# Designing a nanobody against a DUF2007 domain-containing protein

The target was a DUF2007 domain-containing protein from Bacteroidota.

Target sequence: MTDQSNLVKVFTGTEVTVELLKGKLQEIGITGIVKNEFQSGAVAGFGGGPFSIEYYILESDLKKAEPILSEFSKNN

Starting nanobody, numbered sequentially along the chain: QVQLQESGGGLVQAGGSLRLSCAASGIISSILDMAWYRQTPGKQRERIAIINIIGETGYVDSVKGRFTISRDDAKNTMYLQMNSLIPEDTAVYYCNLDQFSSSIIGNFWGRGTQVTVSS

The two are predicted to dock like this:
């Protein structure tokens, strides 16, 4: 079965870094979903905030997103 | 496939230190998150530390300040430095790798390594 609407997680991070990646992907026409998956054990914010913010995009967009994701990992 | 191999577990006295390693082999992309989980009998497996593709780290309160996650992408290896260990840290520790490239998507687990902290 090929379900082109499947969501895949492409990043976990802070609110700031998730919004930065979201913006870069929106520039090439990719929209996605931000999930805030706070857990009581993960709420501590050590290192600059909650580390349970996730960004999901359609699996069908993954090939187009991949160069952006790769560049994002190199520049930080 | 992806294979994950944990090492560095064992028996240690309270107040002591251990360094866990997780070596990844197989089809490894550059677009991945890595995490350490632990599980005690009768409880759900708990994510205790995570490091993302840009090197940001997160920790649960119970280990913050004592444990440090790091990654060496050249060796496809993740580490957990565990300091100031207490008996409550006794658990099976699992490494976890979450890949999301067009060649490989999935969440992969190691077999686990036992850490036992004696008082």

All structures here were predicted, and every verdict on binding was computed from them rather than measured.

## 1. S30R

S30, in the nanobody's CDR1, only grazed S70 and S73 on a target helix. Replacing it with arginine left the modelled interaction essentially unchanged, so the starting sequence remained the working design.

R30 formed a salt bridge with target E66 and a hydrogen bond to target S73, but its neighbour I31 lost contact with target E66 and L69. The gains and losses may have cancelled out.

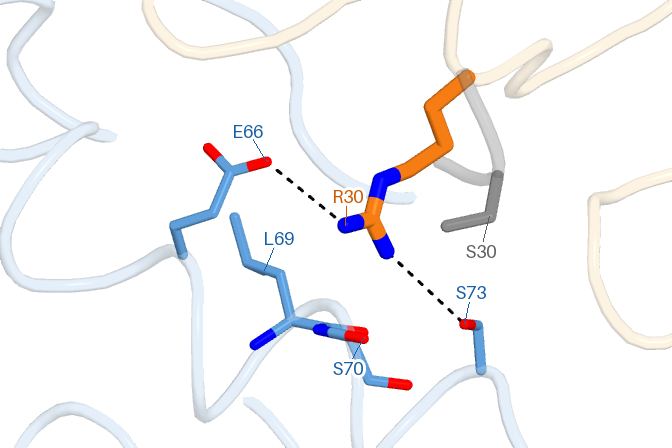
S30R near target E66, L69, S70 and S73, with the old side chain gray, the new one orange and the target's residues blue. Dashes in these pictures mark polar contacts in a single prediction; the description keeps to bonds found in a majority of the models.

## 2. N52H

In CDR2, N52 lay against target F11 and F51 and hydrogen-bonded to the backbone of target T12. The histidine variant was a far poorer predicted binder and was dropped.

It could not be placed reliably on the target. A backbone hydrogen bond demands precise geometry, which the bulkier ring probably could not supply.

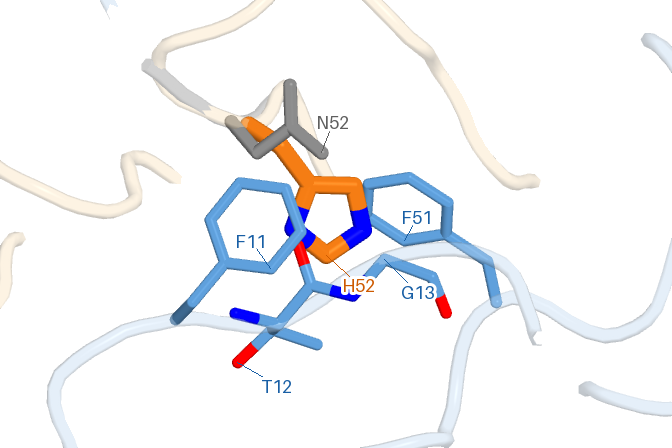
N52H laid onto the earlier design's pose, beside target F11, T12 and F51.

## 3. N52D and I53P

This variant changed N52 together with I53, which touched target F11 and S73. The modelled interaction became much weaker, and neither change was kept.

No dependable complex emerged. Aspartate lacks the hydrogen-bond donor of asparagine, and proline constrains the backbone, so either could have disrupted the loop.

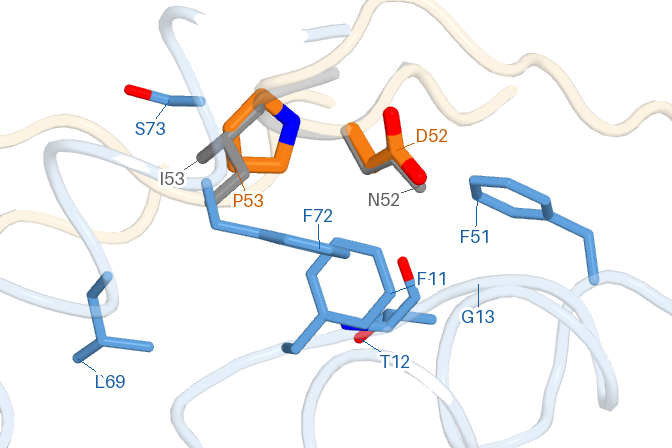
N52D and I53P laid onto the earlier design's pose, near target F11, T12, F51 and S73.

## 4. E56N

E56 of CDR2 hydrogen-bonded to target T17 and rested against both that residue and target F51. Asparagine here made a much poorer predicted binder, and the working design stood.

The binding position became uncertain. Asparagine is one carbon shorter than glutamate and may have been unable to reach the threonine.

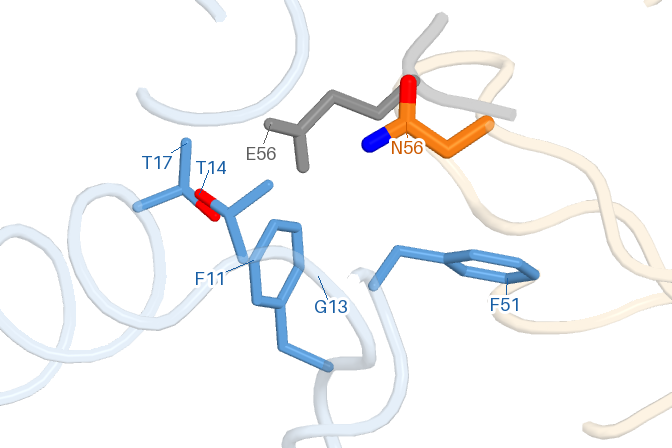
E56N beside target T14, T17 and F51.

## 5. E56Q and I105L

Here E56 became glutamine, while I105 of CDR3, which touched target E59 and L62, became leucine. The modelled interaction grew stronger, and this variant became the working design.

Q56 preserved the glutamate's contacts, suggesting that reach and hydrogen bonding mattered more than negative charge. L105 settled against the hydrophobic target residues V8 and L62, and the nanobody's D33 gained a salt bridge with target K9. Neither change could be credited alone.

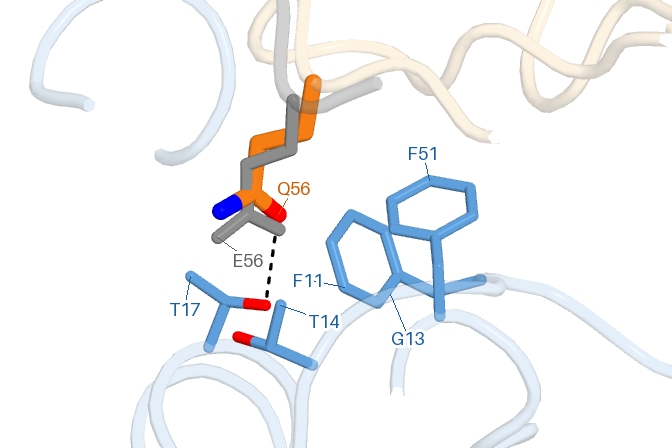
E56Q beside target T14, T17 and F51.

## 6. D33S and L105I

Besides its salt bridge with target K9, D33 of CDR1 touched target F11 and hydrogen-bonded to the side chain and backbone of target T12. It became serine, while L105, next to target V8 and L62, reverted to isoleucine. The result was a far poorer predicted binder and was discarded.

The prediction gave no trustworthy arrangement. Because I105 had been tolerated in the starting design, losing the aspartate's charge was the likelier cause, though it was not tested separately.

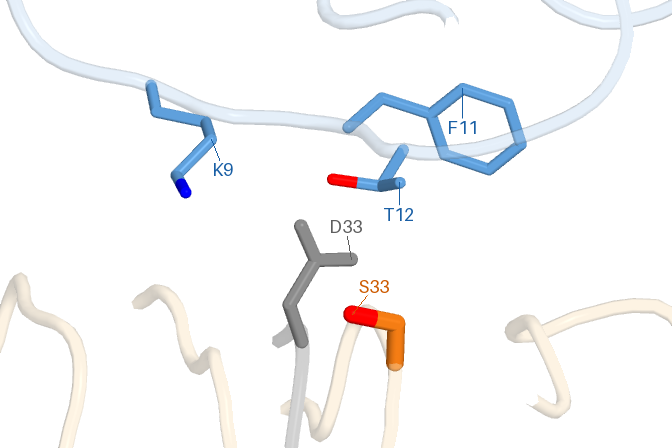
D33S near target K9, F11 and T12.

## 7. G55N and I104R

Neither G55 in CDR2 nor I104 in CDR3 made steady contact with the target. Changing both gave a better predicted binder, which took over as the working design.

N55 still made no steady contact, R104 merely brushed target L62, and the nanobody's S103 lost a hydrogen bond to target E66. These contacts did not explain the gain.

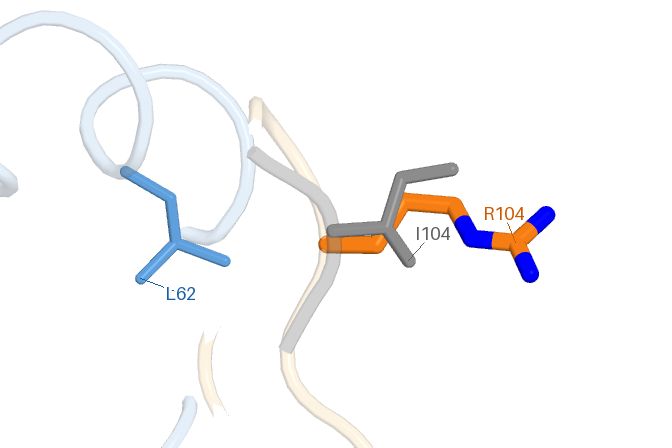
I104R near target L62.

## 8. N52Q and I54H

N52 still bonded to the backbone of target T12, while I54 of CDR2 nestled among target F11, T17, F72 and N76. With both replaced, the modelled interaction weakened sharply, so the variant was set aside.

No reliable binding position was found. Glutamine may have been too long for the backbone bond, and histidine too polar for a site lined by phenylalanines.

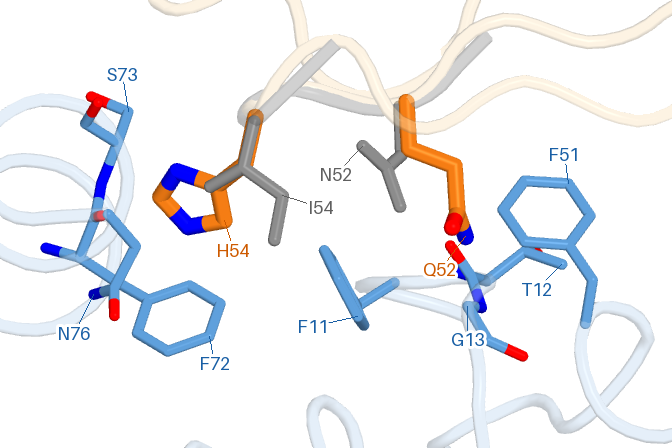
N52Q and I54H laid onto the earlier design's pose, near target F11, T12, F72 and N76.

## 9. G58L

G58 of CDR2 made only glancing contact with target F51. Leucine strengthened the modelled interaction and was carried into the working design.

L58 lay against target G13 and S52, and the nanobody shifted. Its framework residue R47 gained a hydrogen bond to target S52 and a salt bridge with target E54, although it also approached the like charge of target K9. The leucine probably filled space that glycine had left empty, and the new seating may have added to the benefit.

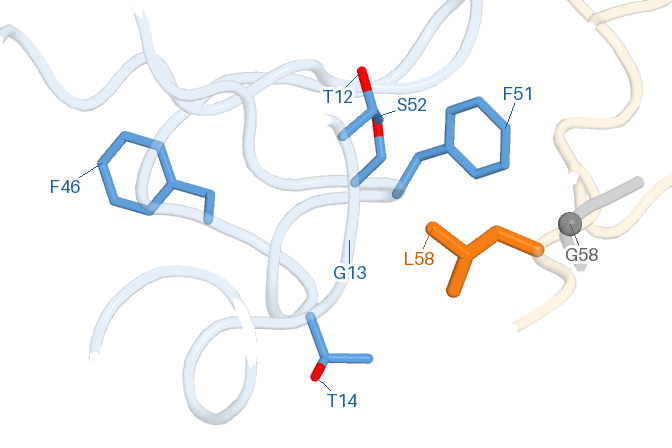
G58L near target G13, F51 and S52.

## 10. I54V and L105P

This variant shortened I54, which touched target F11, T17, F72 and N76, and put proline in place of L105, now against target V8. It proved a much poorer predicted binder and was not retained.

V54 no longer reached target T17, and P105 moved to target E59 and L62. The nanobody shifted, losing contacts from I50 to target F51 and from R47 to target S52. Either a looser fit at position 54 or a stiffened CDR3 could have been responsible.

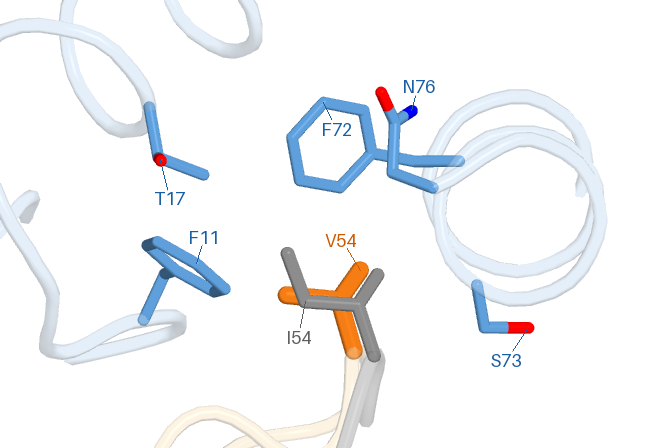
I54V among target F11, T17, F72 and N76.

## 11. D98Y

D98 of CDR3 formed a salt bridge with K9 on a target strand. With tyrosine in its place, the modelled interaction got weaker, and the aspartate stayed.

Y98 touched the lysine but could not pair with its charge, a likely reason for the decline. The nanobody's D61 also lost its hold on target Q39.

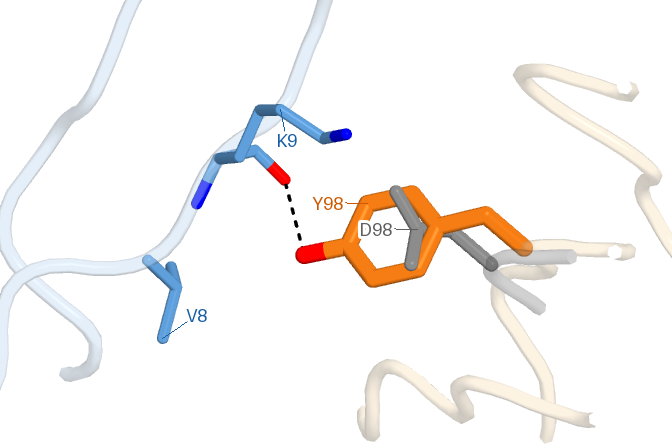
D98Y beside target V8 and K9.

## 12. I50M

I50 of CDR2 sat against target T12 and F51. Methionine yielded a poorer predicted binder and was not adopted.

M50 touched the same residues, but the nanobody's R47 exchanged its bonds with target S52 and E54 for a salt bridge with target E37. The longer, more flexible side chain may have upset the seating nearby.

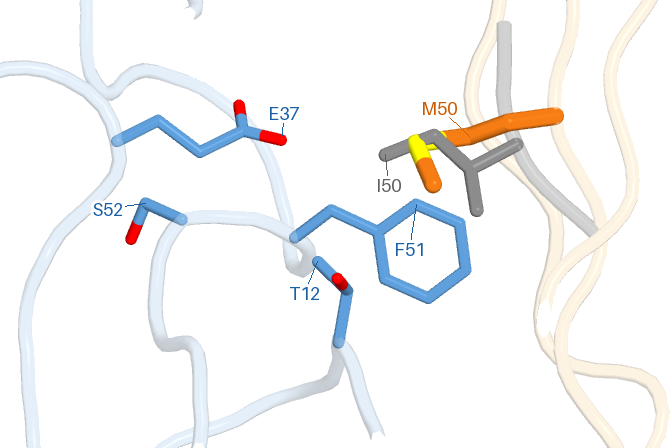
I50M near target T12, E37, F51 and S52.

## 13. D98A

The nanobody's D98, partner of target K9, was next trimmed to alanine. This weakened the modelled interaction, leaving the working design as it was.

A98 made no steady contact, and the nanobody's D33 lost its own salt bridge with that lysine. Since both a large and a small neutral replacement fell short, charge was probably what position 98 contributed.

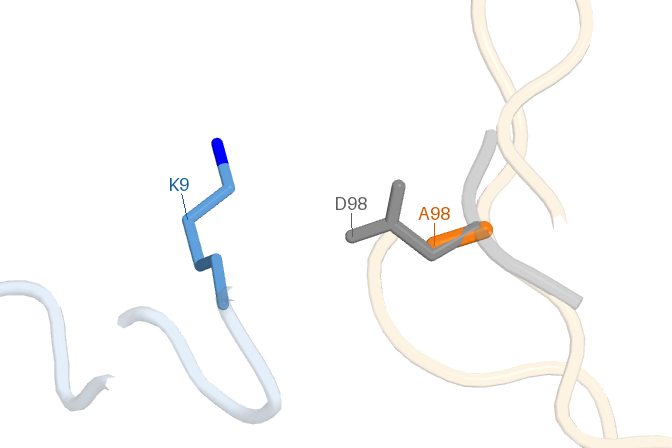
D98A near target K9.

## 14. L32P and R104A

L32 of CDR1 lightly touched target V10, and R104 of CDR3 just reached target L62. Replacing both produced a far poorer predicted binder, which was abandoned.

The complex could not be modelled with confidence. Such slight contacts hardly explained the loss, but proline may have distorted the backbone beside the nanobody's D33.

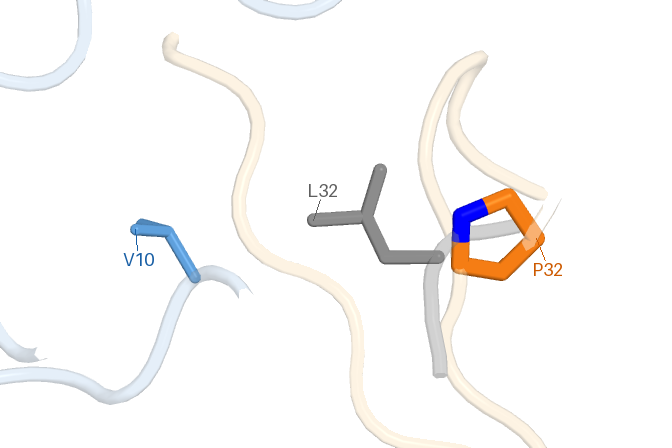
L32P laid onto the earlier design's pose, near target V10.

## 15. D33E and I53F

Two nanobody residues were enlarged: D33, which engaged target K9, F11 and T12, and I53, which touched target F11 and S73. The modelled interaction became far weaker, and both changes were rejected.

E33 kept the salt bridge and a hydrogen bond to target T12, but lost the backbone bond and the close fit against target F11 and T12. F53 added contact with target F72. Either larger side chain may have crowded the interface.

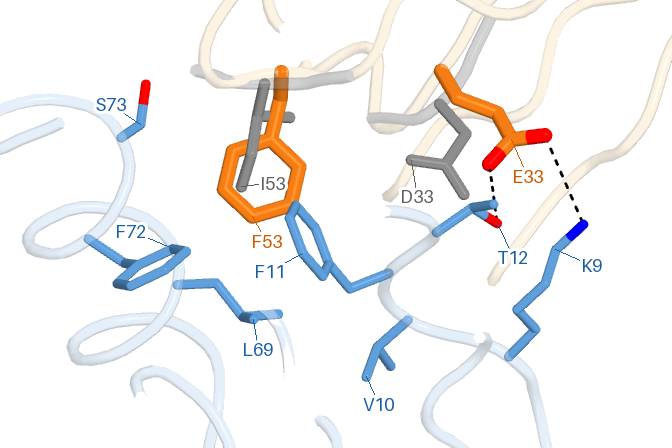
D33E and I53F near target K9, F11, T12, F72 and S73.

## 16. L32S and I54H

Serine replaced L32, which skimmed target V10, and histidine replaced I54, which sat by target F11, T17, F72 and N76. This variant was a much poorer predicted binder and went no further.

Its placement was unreliable. Both variants containing H54 had now fared badly, consistent with a preference for a nonpolar side chain, although each carried a second change.

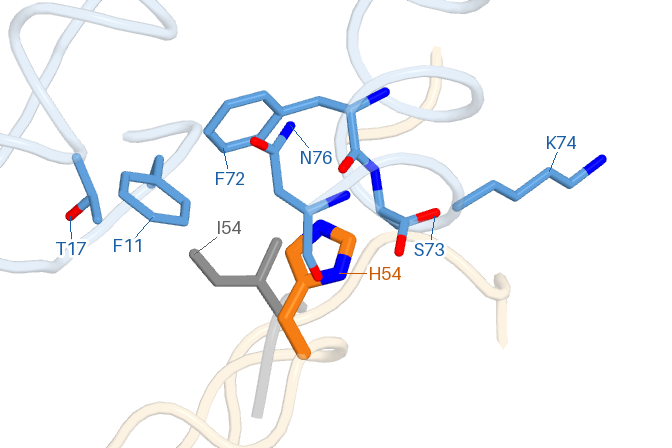
I54H laid onto the earlier design's pose, among target F11, T17, F72 and N76.

## 17. L58G and F100A

L58, against target G13 and S52, returned to glycine, while F100 of CDR3, against target L62 and E66, became alanine. The modelled interaction weakened greatly, so the working design kept both residues.

No convincing complex formed in the prediction. Earlier designs with G58 had still docked, suggesting that the missing phenylalanine ring added to the damage.

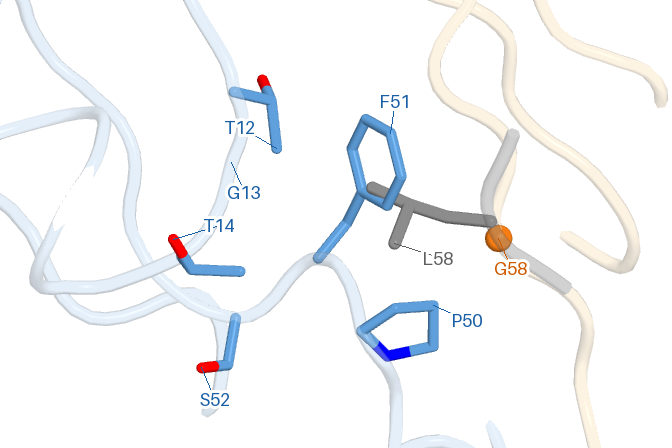
L58G near target G13, F51 and S52.

## 18. Q56R

In the working design, Q56 touched and hydrogen-bonded to target T14 and T17. Arginine made the nanobody a far poorer predicted binder and was not kept.

The variant had no well-defined position on the target. With glutamate and glutamine accepted here but asparagine and arginine not, the site appeared to need a polar side chain of intermediate length.

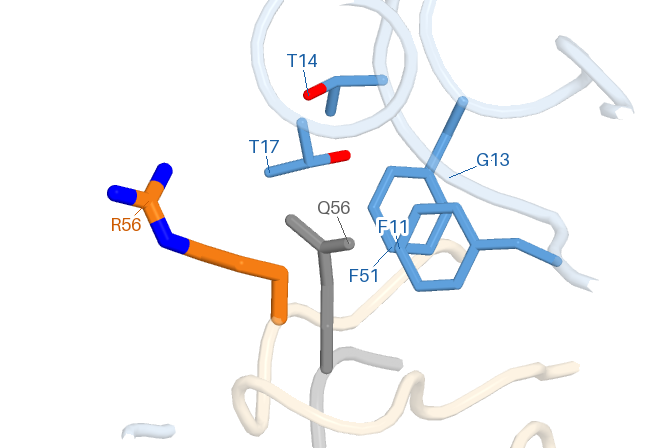
Q56R beside target T14, T17 and F51.

## What this target wants from a binder

The best design was variant 9, carrying G55N, E56Q, G58L, I104R and I105L. It was a far better predicted binder than the starting nanobody, and its interface was modelled with confidence.

Final sequence: QVQLQESGGGLVQAGGSLRLSCAASGIISSILDMAWYRQTPGKQRERIAIINIINQTLYVDSVKGRFTISRDDAKNTMYLQMNSLIPEDTAVYYCNLDQFSSSRLGNFWGRGTQVTVSS

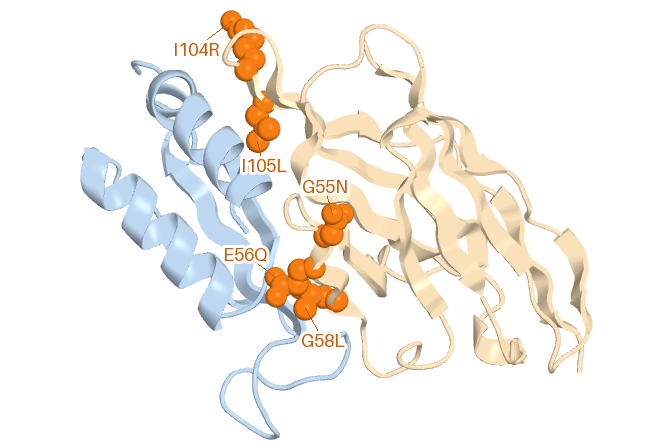
The final complex, with the target pale blue, the nanobody pale orange and side chains that differ from the start as orange spheres.

The predictions favored a binder built around the target's strand from K9 to G13. Acidic residues at nanobody positions 33 and 98 paired with target K9, while D33 and N52 bonded to the backbone of target T12. Branched hydrophobic residues suited the surrounding surface: I50 against target F51, I53 and I54 against target F11, and L58 against target G13 and S52. Glutamine at position 56 reached target T14 and T17. In CDR3, F100 and L105 covered target L62 and V8, though their individual contributions were not isolated.

The predictions disfavored removing the charge at position 98, putting histidine at 52 or methionine at 50, and using a shorter or longer side chain at 56. Prolines in the loops and replacements at 33, 53 and 54 also fared badly, but only as parts of paired changes. An extra salt bridge from position 30 brought no predicted benefit, whereas filling the space at position 58 did.